# A nanobody against a viral capsid protein

The target is a capsid protein, or possibly one domain of it, from unclassified RNA viruses ShiM-2016.

Target sequence: MSISLKDTKAAAVAYAIYRVRDNRAEYIGPAHSDLSKDMVILTSQAPKVTATSYGNRRSNLNVVQTTQVTTPVSSDQVKRDMKLDASASIPNGATLAQFKELTARLASALADDALVESFFLTGKIEY

Starting nanobody, numbered sequentially rather than by an antibody scheme: QVQLQESGGGLVQPGGSLRLSCAASGTIIDETLMGWYRQAPGKERELVASINIDGETSYAESVEGRFTISRDNVKNTLYLQMNSLKPEDTAMYYCRDMLSGSWGQGTQVTVSS

The two are predicted to dock like this:
């Protein structure tokens, strides 16, 4: 089983399943090496059903890539990890159509370069 | 250090078969994620098949049902059995230890009449 994602040029990037343990699946991408990560990690926790609630499924999709940046003391680059998480808590019984309203809003925010730059890269939170 | 040596490529007619081999040293192939990639002229390398530590396999849609990844843990050798070959399968095929990032040098597969 693999996950096919897209890079910034809309080209397919295949992530191959490496390991599945304890509701966690780790996928490895083509840029991965001993010294540099290229990973997608999926976790899912089943709903806790009670007498009064069907509970929520809690899931996370984590994208991790190692990048190189300079430091204040050297022009040499050092490796640091970047991570982006998408977390969902979905009531058991919710439909795909209901959930797509959330994914559409998140996808549009992540596609907005001005928002991404001002929020994630510079920390602006008041618009 | 991980070293990977592919062999078994060649020229074959459409509908034919080939088996690629990848002899590995410096890694134990059933303790890592091994994969076969291919690169056609003018294209980027693409993952064709993988096999993980639990023996779970994965295939690109374009080769599923025709290609089979396997390994011989005694010989520390990875295989790709390629059946029902098409001209579109023409590429340089690479063995990779996907955790270390190490690549073999590649073996050419050419499918033409």
């Amino acid at each position: 089983m693999s996950i096919s994602l897209k890079d910034t040029k809309a080209a397919a990037v295949a992530y191959a399943i490496y390991r599945v343990r304890d509701n966690r699946a780790e996928y490895i991408g083509p840029a991965h090496s001993d010294l540099s990560k290229d990973m997608v990690i999926l976790t899912s926790q089943a709903p806790k059903v009670t007498a009064t609630s069907y509970g929520n499924r809690r899931s996370n999709l984590n994208v991790v890539q190692t990048t190189q940046v300079t430091t204040p003391v050297s022009s040499d680059q050092v490796k640091r990890d970047m991570k982006l998480d998408a977390s969902a808590s979905i009531p058991n019984g919710a439909t795909l159509a209901q959930f797509k309203e959330l994914t559409a809003r998140l996808a549009s925010a992540l596609a907005d370069d001005a928002l991404v730059e001002s929020f994630f890269l510079t920390g602006k939170i008041e618009y | 250090q991980v070293q990977l040596q592919e062999s078994g490529g060649g020229l074959v007619q459409p509908g034919g078969s080939l088996r690629l081999s990848c002899a590995a040293s410096g890694t134990i192939i059933d303790e890592t994620l091994m994969g076969w990639y291919r690169q056609a002229p003018g294209k980027e390398r693409e993952l064709v098949a993988s096999i993980n530590i639990d023996g779970e396999t994965s295939y690109a849609e374009s080769v599923e049902g025709r290609f089979t990844i396997s390994r011989d843990n005694v010989k520390n050798t990875l295989y790709l059995q390629m059946n029902s070959l098409k001209p579109e399968d023409t590429a340089m095929y690479y063995c990779r230890d996907m955790l270390s990032g190490s690549w073999g040098q590649g073996t050419q597969v050419t499918v033409s009449s």

Every structure and every effect on binding here is a computer prediction, not a measurement.

## 1. N52Q/I53Q

We begin in the nanobody's CDR2, where Asn52 packs against target Tyr18 and hydrogen-bonds to its backbone, while Ile53 only grazes target Tyr18 and Arg21. The candidate underperforms its parent, the best design so far, by a wide margin in silico. No reliable pose emerges. Glutamine may be too long to reproduce the asparagine's hydrogen bond, though either substitution could be responsible.

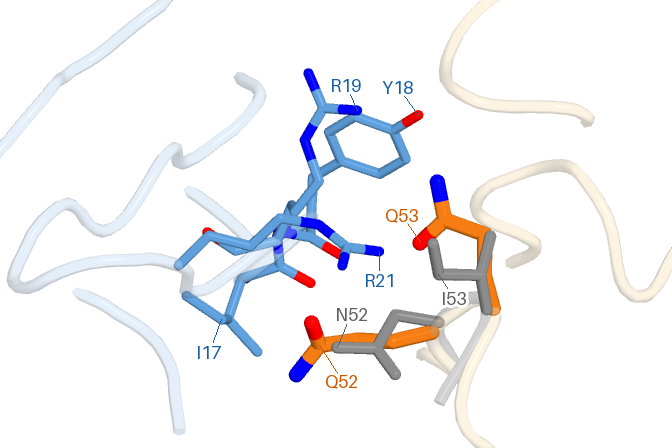
N52Q/I53Q overlaid on the parent's pose near target Tyr18 and Arg21, with old side chains gray, new ones orange and target residues blue. These views use one predicted model apiece and draw its polar contacts as dashes; the description keeps to bonds found in a majority of the models.

## 2. L33P/S58D/L99I

Leu33 in CDR1 and Leu99 in CDR3 both rest on target Tyr18 and Ile28, and Leu99 shares a backbone hydrogen bond with target Asp34. Ser58 in CDR2 touches target Met1. In silico, this combination underperforms badly. Its placement is uncertain; reshaping both leucines plausibly disrupts a hydrophobic patch, and the new charge at 58 may add to the cost.

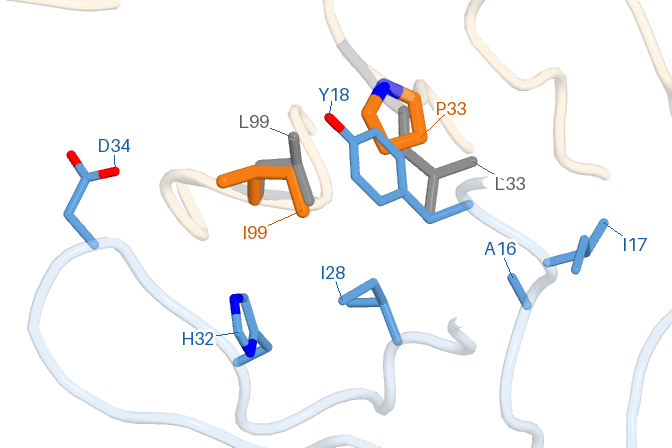
L99I and L33P overlaid on the parent's pose, near target Tyr18, Ile28 and Asp34.

## 3. S58E/R96P

Ser58 lies against target Met1, and Arg96 in CDR3 hydrogen-bonds to the backbone of target Pro30 and His32. Again the candidate heavily underperforms in silico, with no dependable pose. Proline cannot donate those hydrogen bonds and may distort the loop's base, but we cannot separate its effect from the glutamate's.

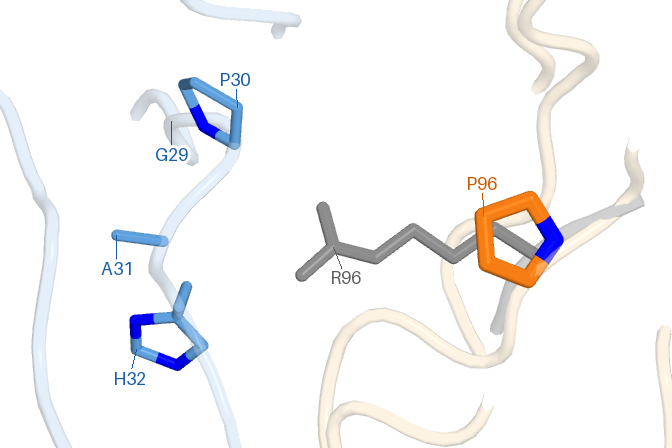
R96P overlaid on the parent's pose, beside target Pro30 and His32.

## 4. I53V/G101S

Both positions are peripheral: Ile53 brushes target Tyr18 and Arg21, and Gly101 in CDR3 brushes target His32 and Ser33. Computationally, the pair underperforms by a long way. No convincing complex forms, which such faint contacts do not explain. Perhaps CDR3 needs glycine's flexibility.

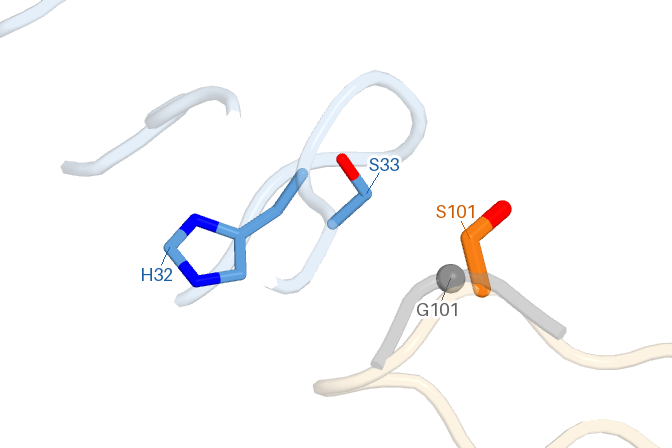
G101S beside target His32 and Ser33.

## 5. Y59K/M98L

Tyr59 in CDR2 has no stable contact with the target, while Met98 in CDR3 packs against target Ala16. This candidate outperforms the parent in silico and replaces it.

Leu98 now lies on target Ile28, and Lys59 grazes target Met1 and Ser2. Elsewhere, binder Leu33 picks up target Ile17, and binder Arg96 gains a hydrogen bond to the backbone of target Gly29. The interface may be seated more snugly, though neither substitution can claim the credit alone.

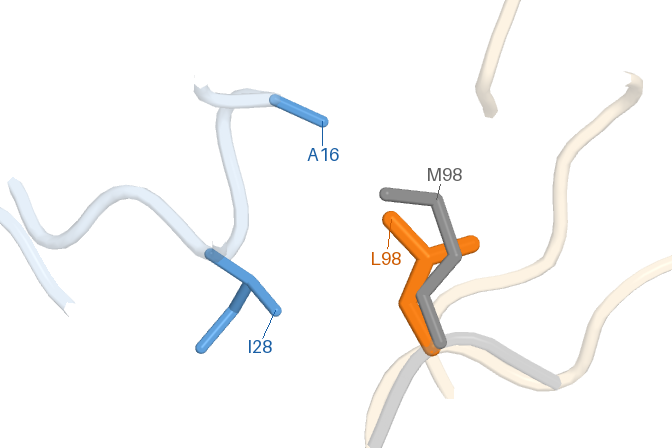
M98L with target Ala16 and Ile28.

## 6. S50V/S58M

In the new parent, Ser58 hydrogen-bonds to the backbone of target Met1 and Ile17 and packs against target Met1, Ser2 and Ala16. Ser50, also in CDR2, lightly touches target Ala16 and Ile17. The result underperforms severely in silico and has no trustworthy pose. Larger side chains may simply not fit this close to the target.

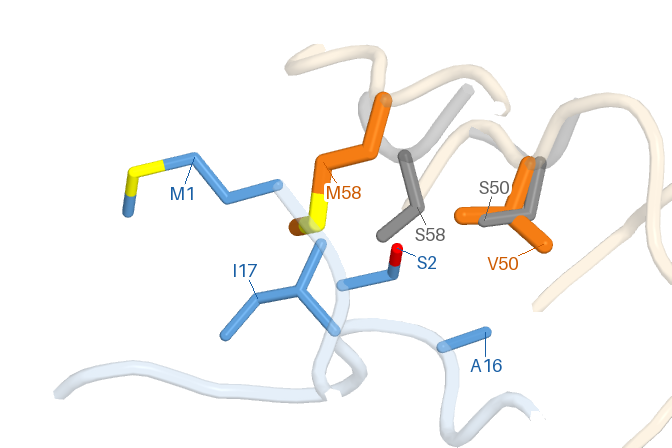
S58M and S50V overlaid on the parent's pose, near target Met1, Ser2, Ala16 and Ile17.

## 7. D30E/S58T

Asp30 in CDR1 makes no lasting target contact, whereas Ser58 bonds to the backbone of target Met1 and Ile17. In silico the candidate roughly matches the parent, which stays. Glu30 remains free of the target. Thr58 keeps both hydrogen bonds and packs against target Ser2 and Ala16, suggesting room for an extra methyl group.

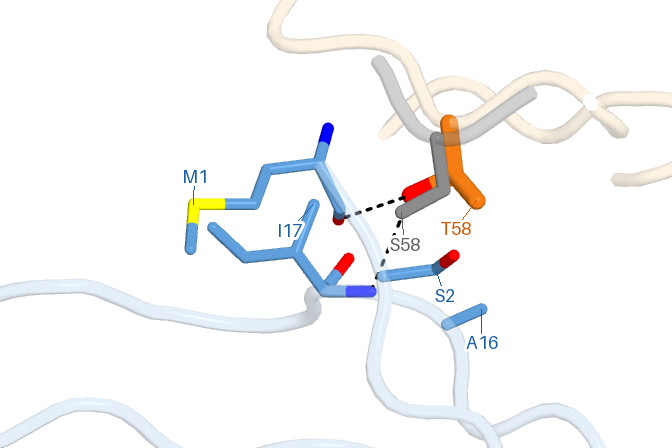
S58T among target Met1, Ser2, Ala16 and Ile17.

## 8. T57F/L98V

Thr57 in CDR2 pairs backbone to backbone with target Met1, and Leu98 leans on target Ile28. Here the candidate falls far behind, underperforming in silico without a settled pose. Valine may not reach Ile28, or the phenyl ring may disturb the backbone pairing.

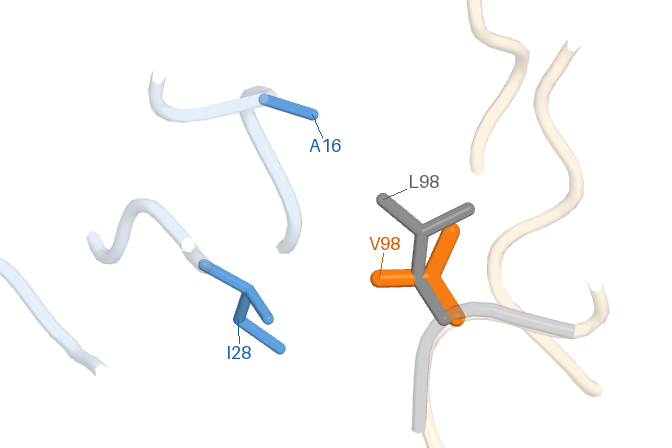
L98V with target Ala16 and Ile28.

## 9. I53P/L98M

Ile53 has no steady contact in this parent, and Leu98, which touches target Ile28, returns to methionine. The pair outperforms in silico, so we carry both substitutions forward.

Pro53 packs against target Tyr18, and Met98 keeps the contact with target Ile28. The extra contacts that binder Leu33 and Arg96 gained in candidate 5 disappear, so they seem dispensable. Proline may steady CDR2 while presenting its ring to the tyrosine, although it is not tested alone.

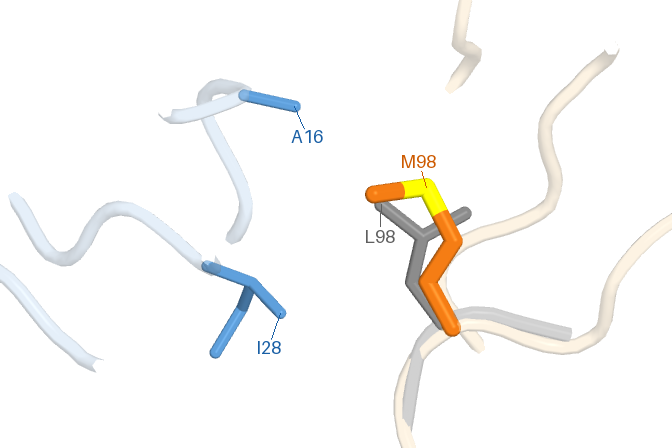
L98M with target Ala16 and Ile28.

## 10. E56F/R96Q

Glu56 in CDR2 skims target Ile17 and Val20, while Arg96 bonds to the backbone of target Pro30 and His32. This one underperforms the parent in silico. Phe56 packs against target Val20, but Gln96 holds no steady contact. The shorter, neutral glutamine probably gives up more than the ring adds.

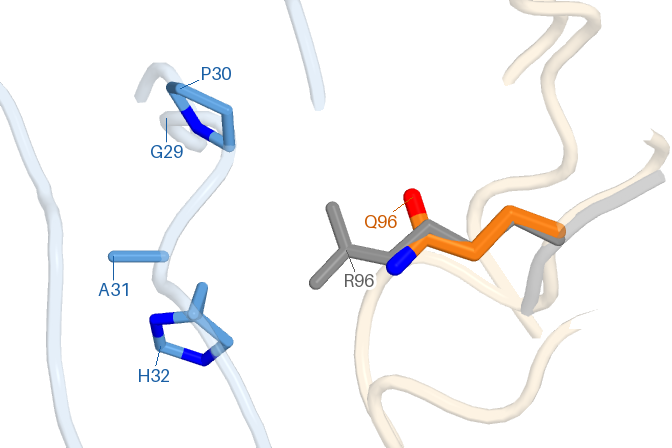
R96Q beside target Pro30 and His32.

## 11. T57L/R96K/S100M

Thr57 now only grazes target Ile17. Arg96 bonds to the backbone of target Pro30 and His32, and Ser100 in CDR3 shares a backbone hydrogen bond with target Asp34. Together, these substitutions outperform the parent in silico, and all three are kept.

Leu57 pairs with the backbone of target Met1, and Lys96 retains the bond to target Pro30. Met100 packs against target Asp34 in place of the backbone bond. Lysine, long and positive like arginine, seems well suited to reaching a backbone carbonyl, but the gain belongs to the trio.

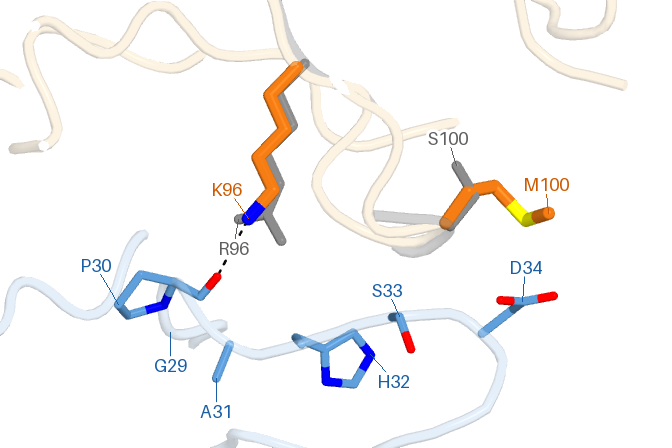
R96K and S100M along the target loop from Gly29 to Asp34.

## 12. P53V/S58M/K96W

Pro53 rests on target Tyr18, Ser58 bonds to the backbone of target Met1 and Ile17, and Lys96 bonds to that of target Pro30. We see the candidate underperform drastically in silico, with no credible pose. Three contact points change at once; methionine may crowd position 58, and tryptophan is a poor stand-in for a flexible amine.

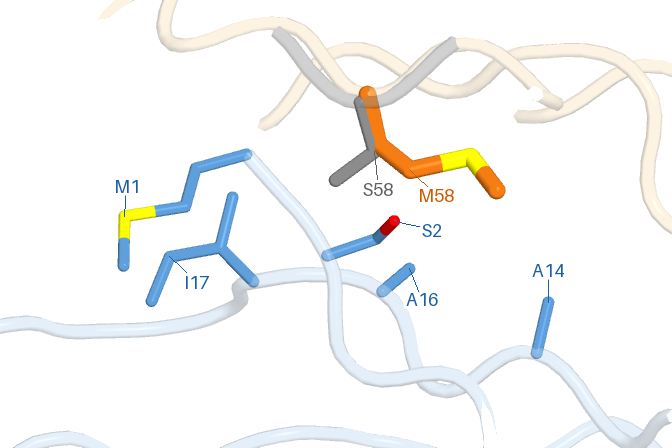
S58M near target Met1, Ala16 and Ile17.

## 13. N52L/K96Y

Asn52 hydrogen-bonds to the backbone of target Tyr18, and Lys96 to that of target Pro30. Replacing both yields a design that greatly underperforms in silico. Its position is unresolved. Leucine resembles asparagine in size but has no side-chain hydrogen-bonding group, and tyrosine lacks lysine's charge, so both anchors may be lost.

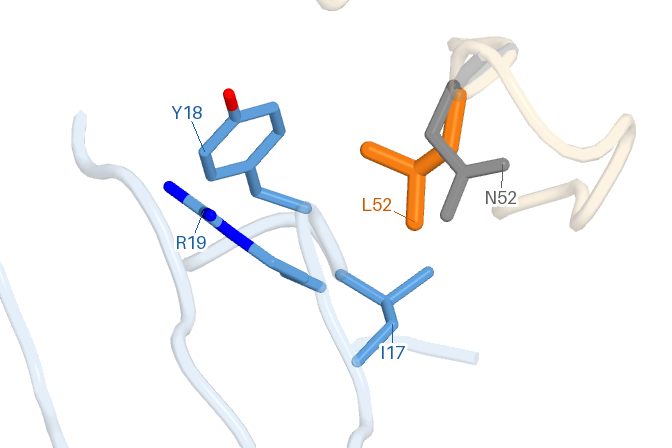
N52L overlaid on the parent's pose, beside target Ile17, Tyr18 and Arg19.

## 14. L33V/L99F

We return to the binder's two leucines on target Tyr18 and Ile28, with Leu99 also bonded to the backbone of target Asp34. In silico, the candidate underperforms by a large margin.

This time we have a pose to inspect. Val33 keeps both contacts, while Phe99 keeps target Tyr18 and Asp34 but loses Ile28. Binder Met98 gains target Ala16, yet binder Asn52 and Pro53 no longer pack against target Tyr18. The patch appears to need the right shape as well as hydrophobicity.

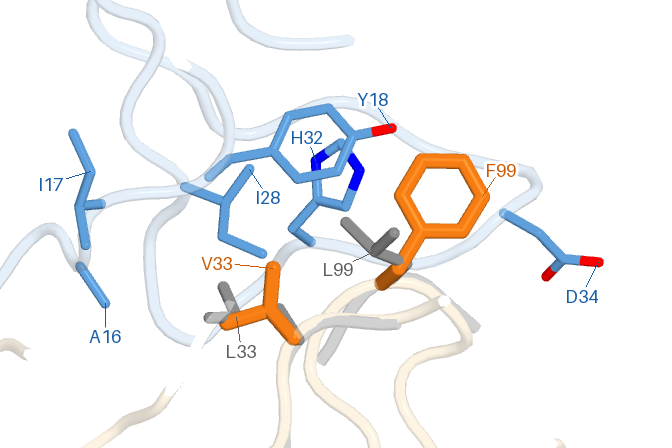
L99F and L33V near target Tyr18, Ile28 and Asp34.

## 15. N52W/L57V

Asn52 packs and hydrogen-bonds at target Tyr18, and Leu57 pairs with the backbone of target Met1. The substitutions leave the design underperforming sharply in silico, with no clear binding mode. Tryptophan is probably too bulky for the asparagine's place, though valine may contribute.

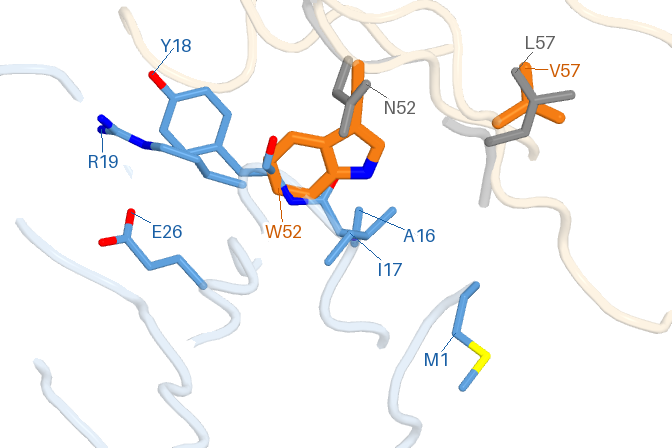
N52W and L57V overlaid on the parent's pose, near target Met1 and Tyr18.

## 16. E56D/S58A/K59F

Glu56 brushes target Ile17 and Val20, and Lys59 brushes target Ser2. Between them, Ser58 bonds to the backbone of target Met1 and Ile17. Candidate and parent are about level in silico, so we keep the parent.

Asp56 and Phe59 remain marginal contacts. Ala58 packs against target Met1 without the serine's hydrogen bonds. Unless its neighbors compensate, small size seems to matter more here than the hydroxyl.

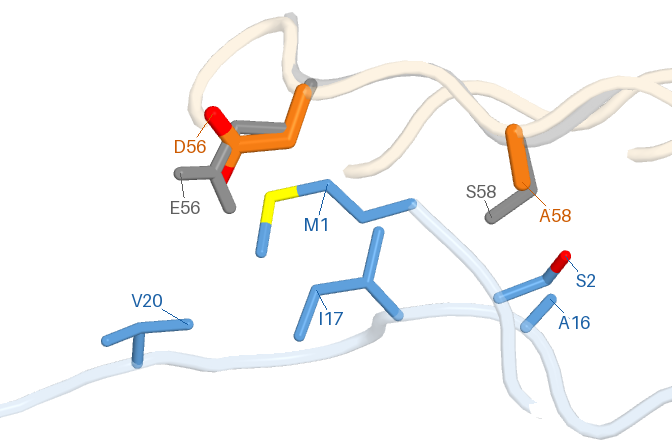
S58A and E56D near target Met1, Ile17 and Val20.

## 17. N52H/K96N

These substitutions replace Asn52, bonded to the backbone of target Tyr18, and Lys96, bonded to that of target Pro30. The candidate strongly underperforms in silico and cannot be placed with confidence. Both new residues are polar, but histidine has a different geometry and asparagine probably lacks lysine's reach.

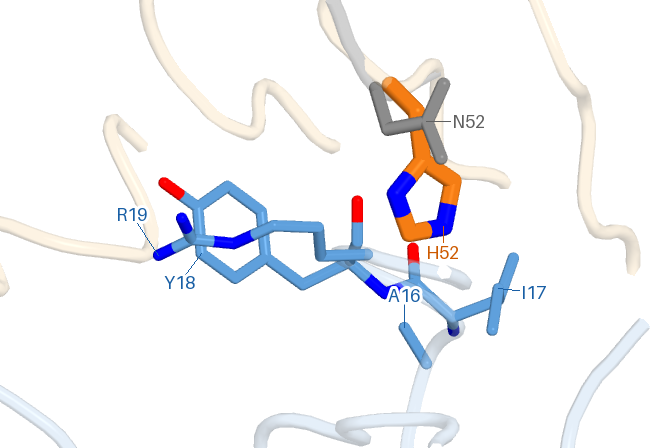
N52H overlaid on the parent's pose, beside target Ile17, Tyr18 and Arg19.

## The resulting design

The best design is candidate 11, which carries I53P/T57L/Y59K/R96K/S100M relative to the start. It far outperforms the starting nanobody in silico, and its interface is predicted with confidence.

Final sequence: QVQLQESGGGLVQPGGSLRLSCAASGTIIDETLMGWYRQAPGKERELVASINPDGELSKAESVEGRFTISRDNVKNTLYLQMNSLKPEDTAMYYCKDMLMGSWGQGTQVTVSS

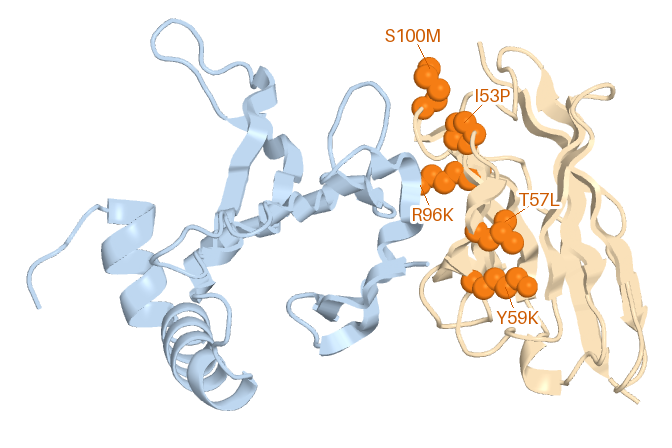
The whole final complex, with the target pale blue, the binder pale orange and the side chains that differ from the start as orange spheres.

## What this target wants

The predictions favor a closely fitted hydrophobic patch over target Tyr18 and Ile28. On the binder, that means leucines at 33 and 99, proline at 53, and methionine or leucine at 98. Framework Leu47 adds packing against target Ala14.

Around the patch, they favor hydrogen bonds to the target's backbone: binder Asn52 to target Tyr18, binder Leu57 to target Met1, binder Leu99 to target Asp34, and a long, positive lysine or arginine at binder position 96 to target Pro30. Binder position 58 suits a small residue, such as serine, threonine or alanine, and binder Met100 adds packing on target Asp34.

The predictions disfavor replacing binder Asn52, putting a neutral residue at 96, placing a long or acidic side chain at 58, or reshaping the paired leucines. Because every candidate combines substitutions, these are patterns across designs rather than isolated effects.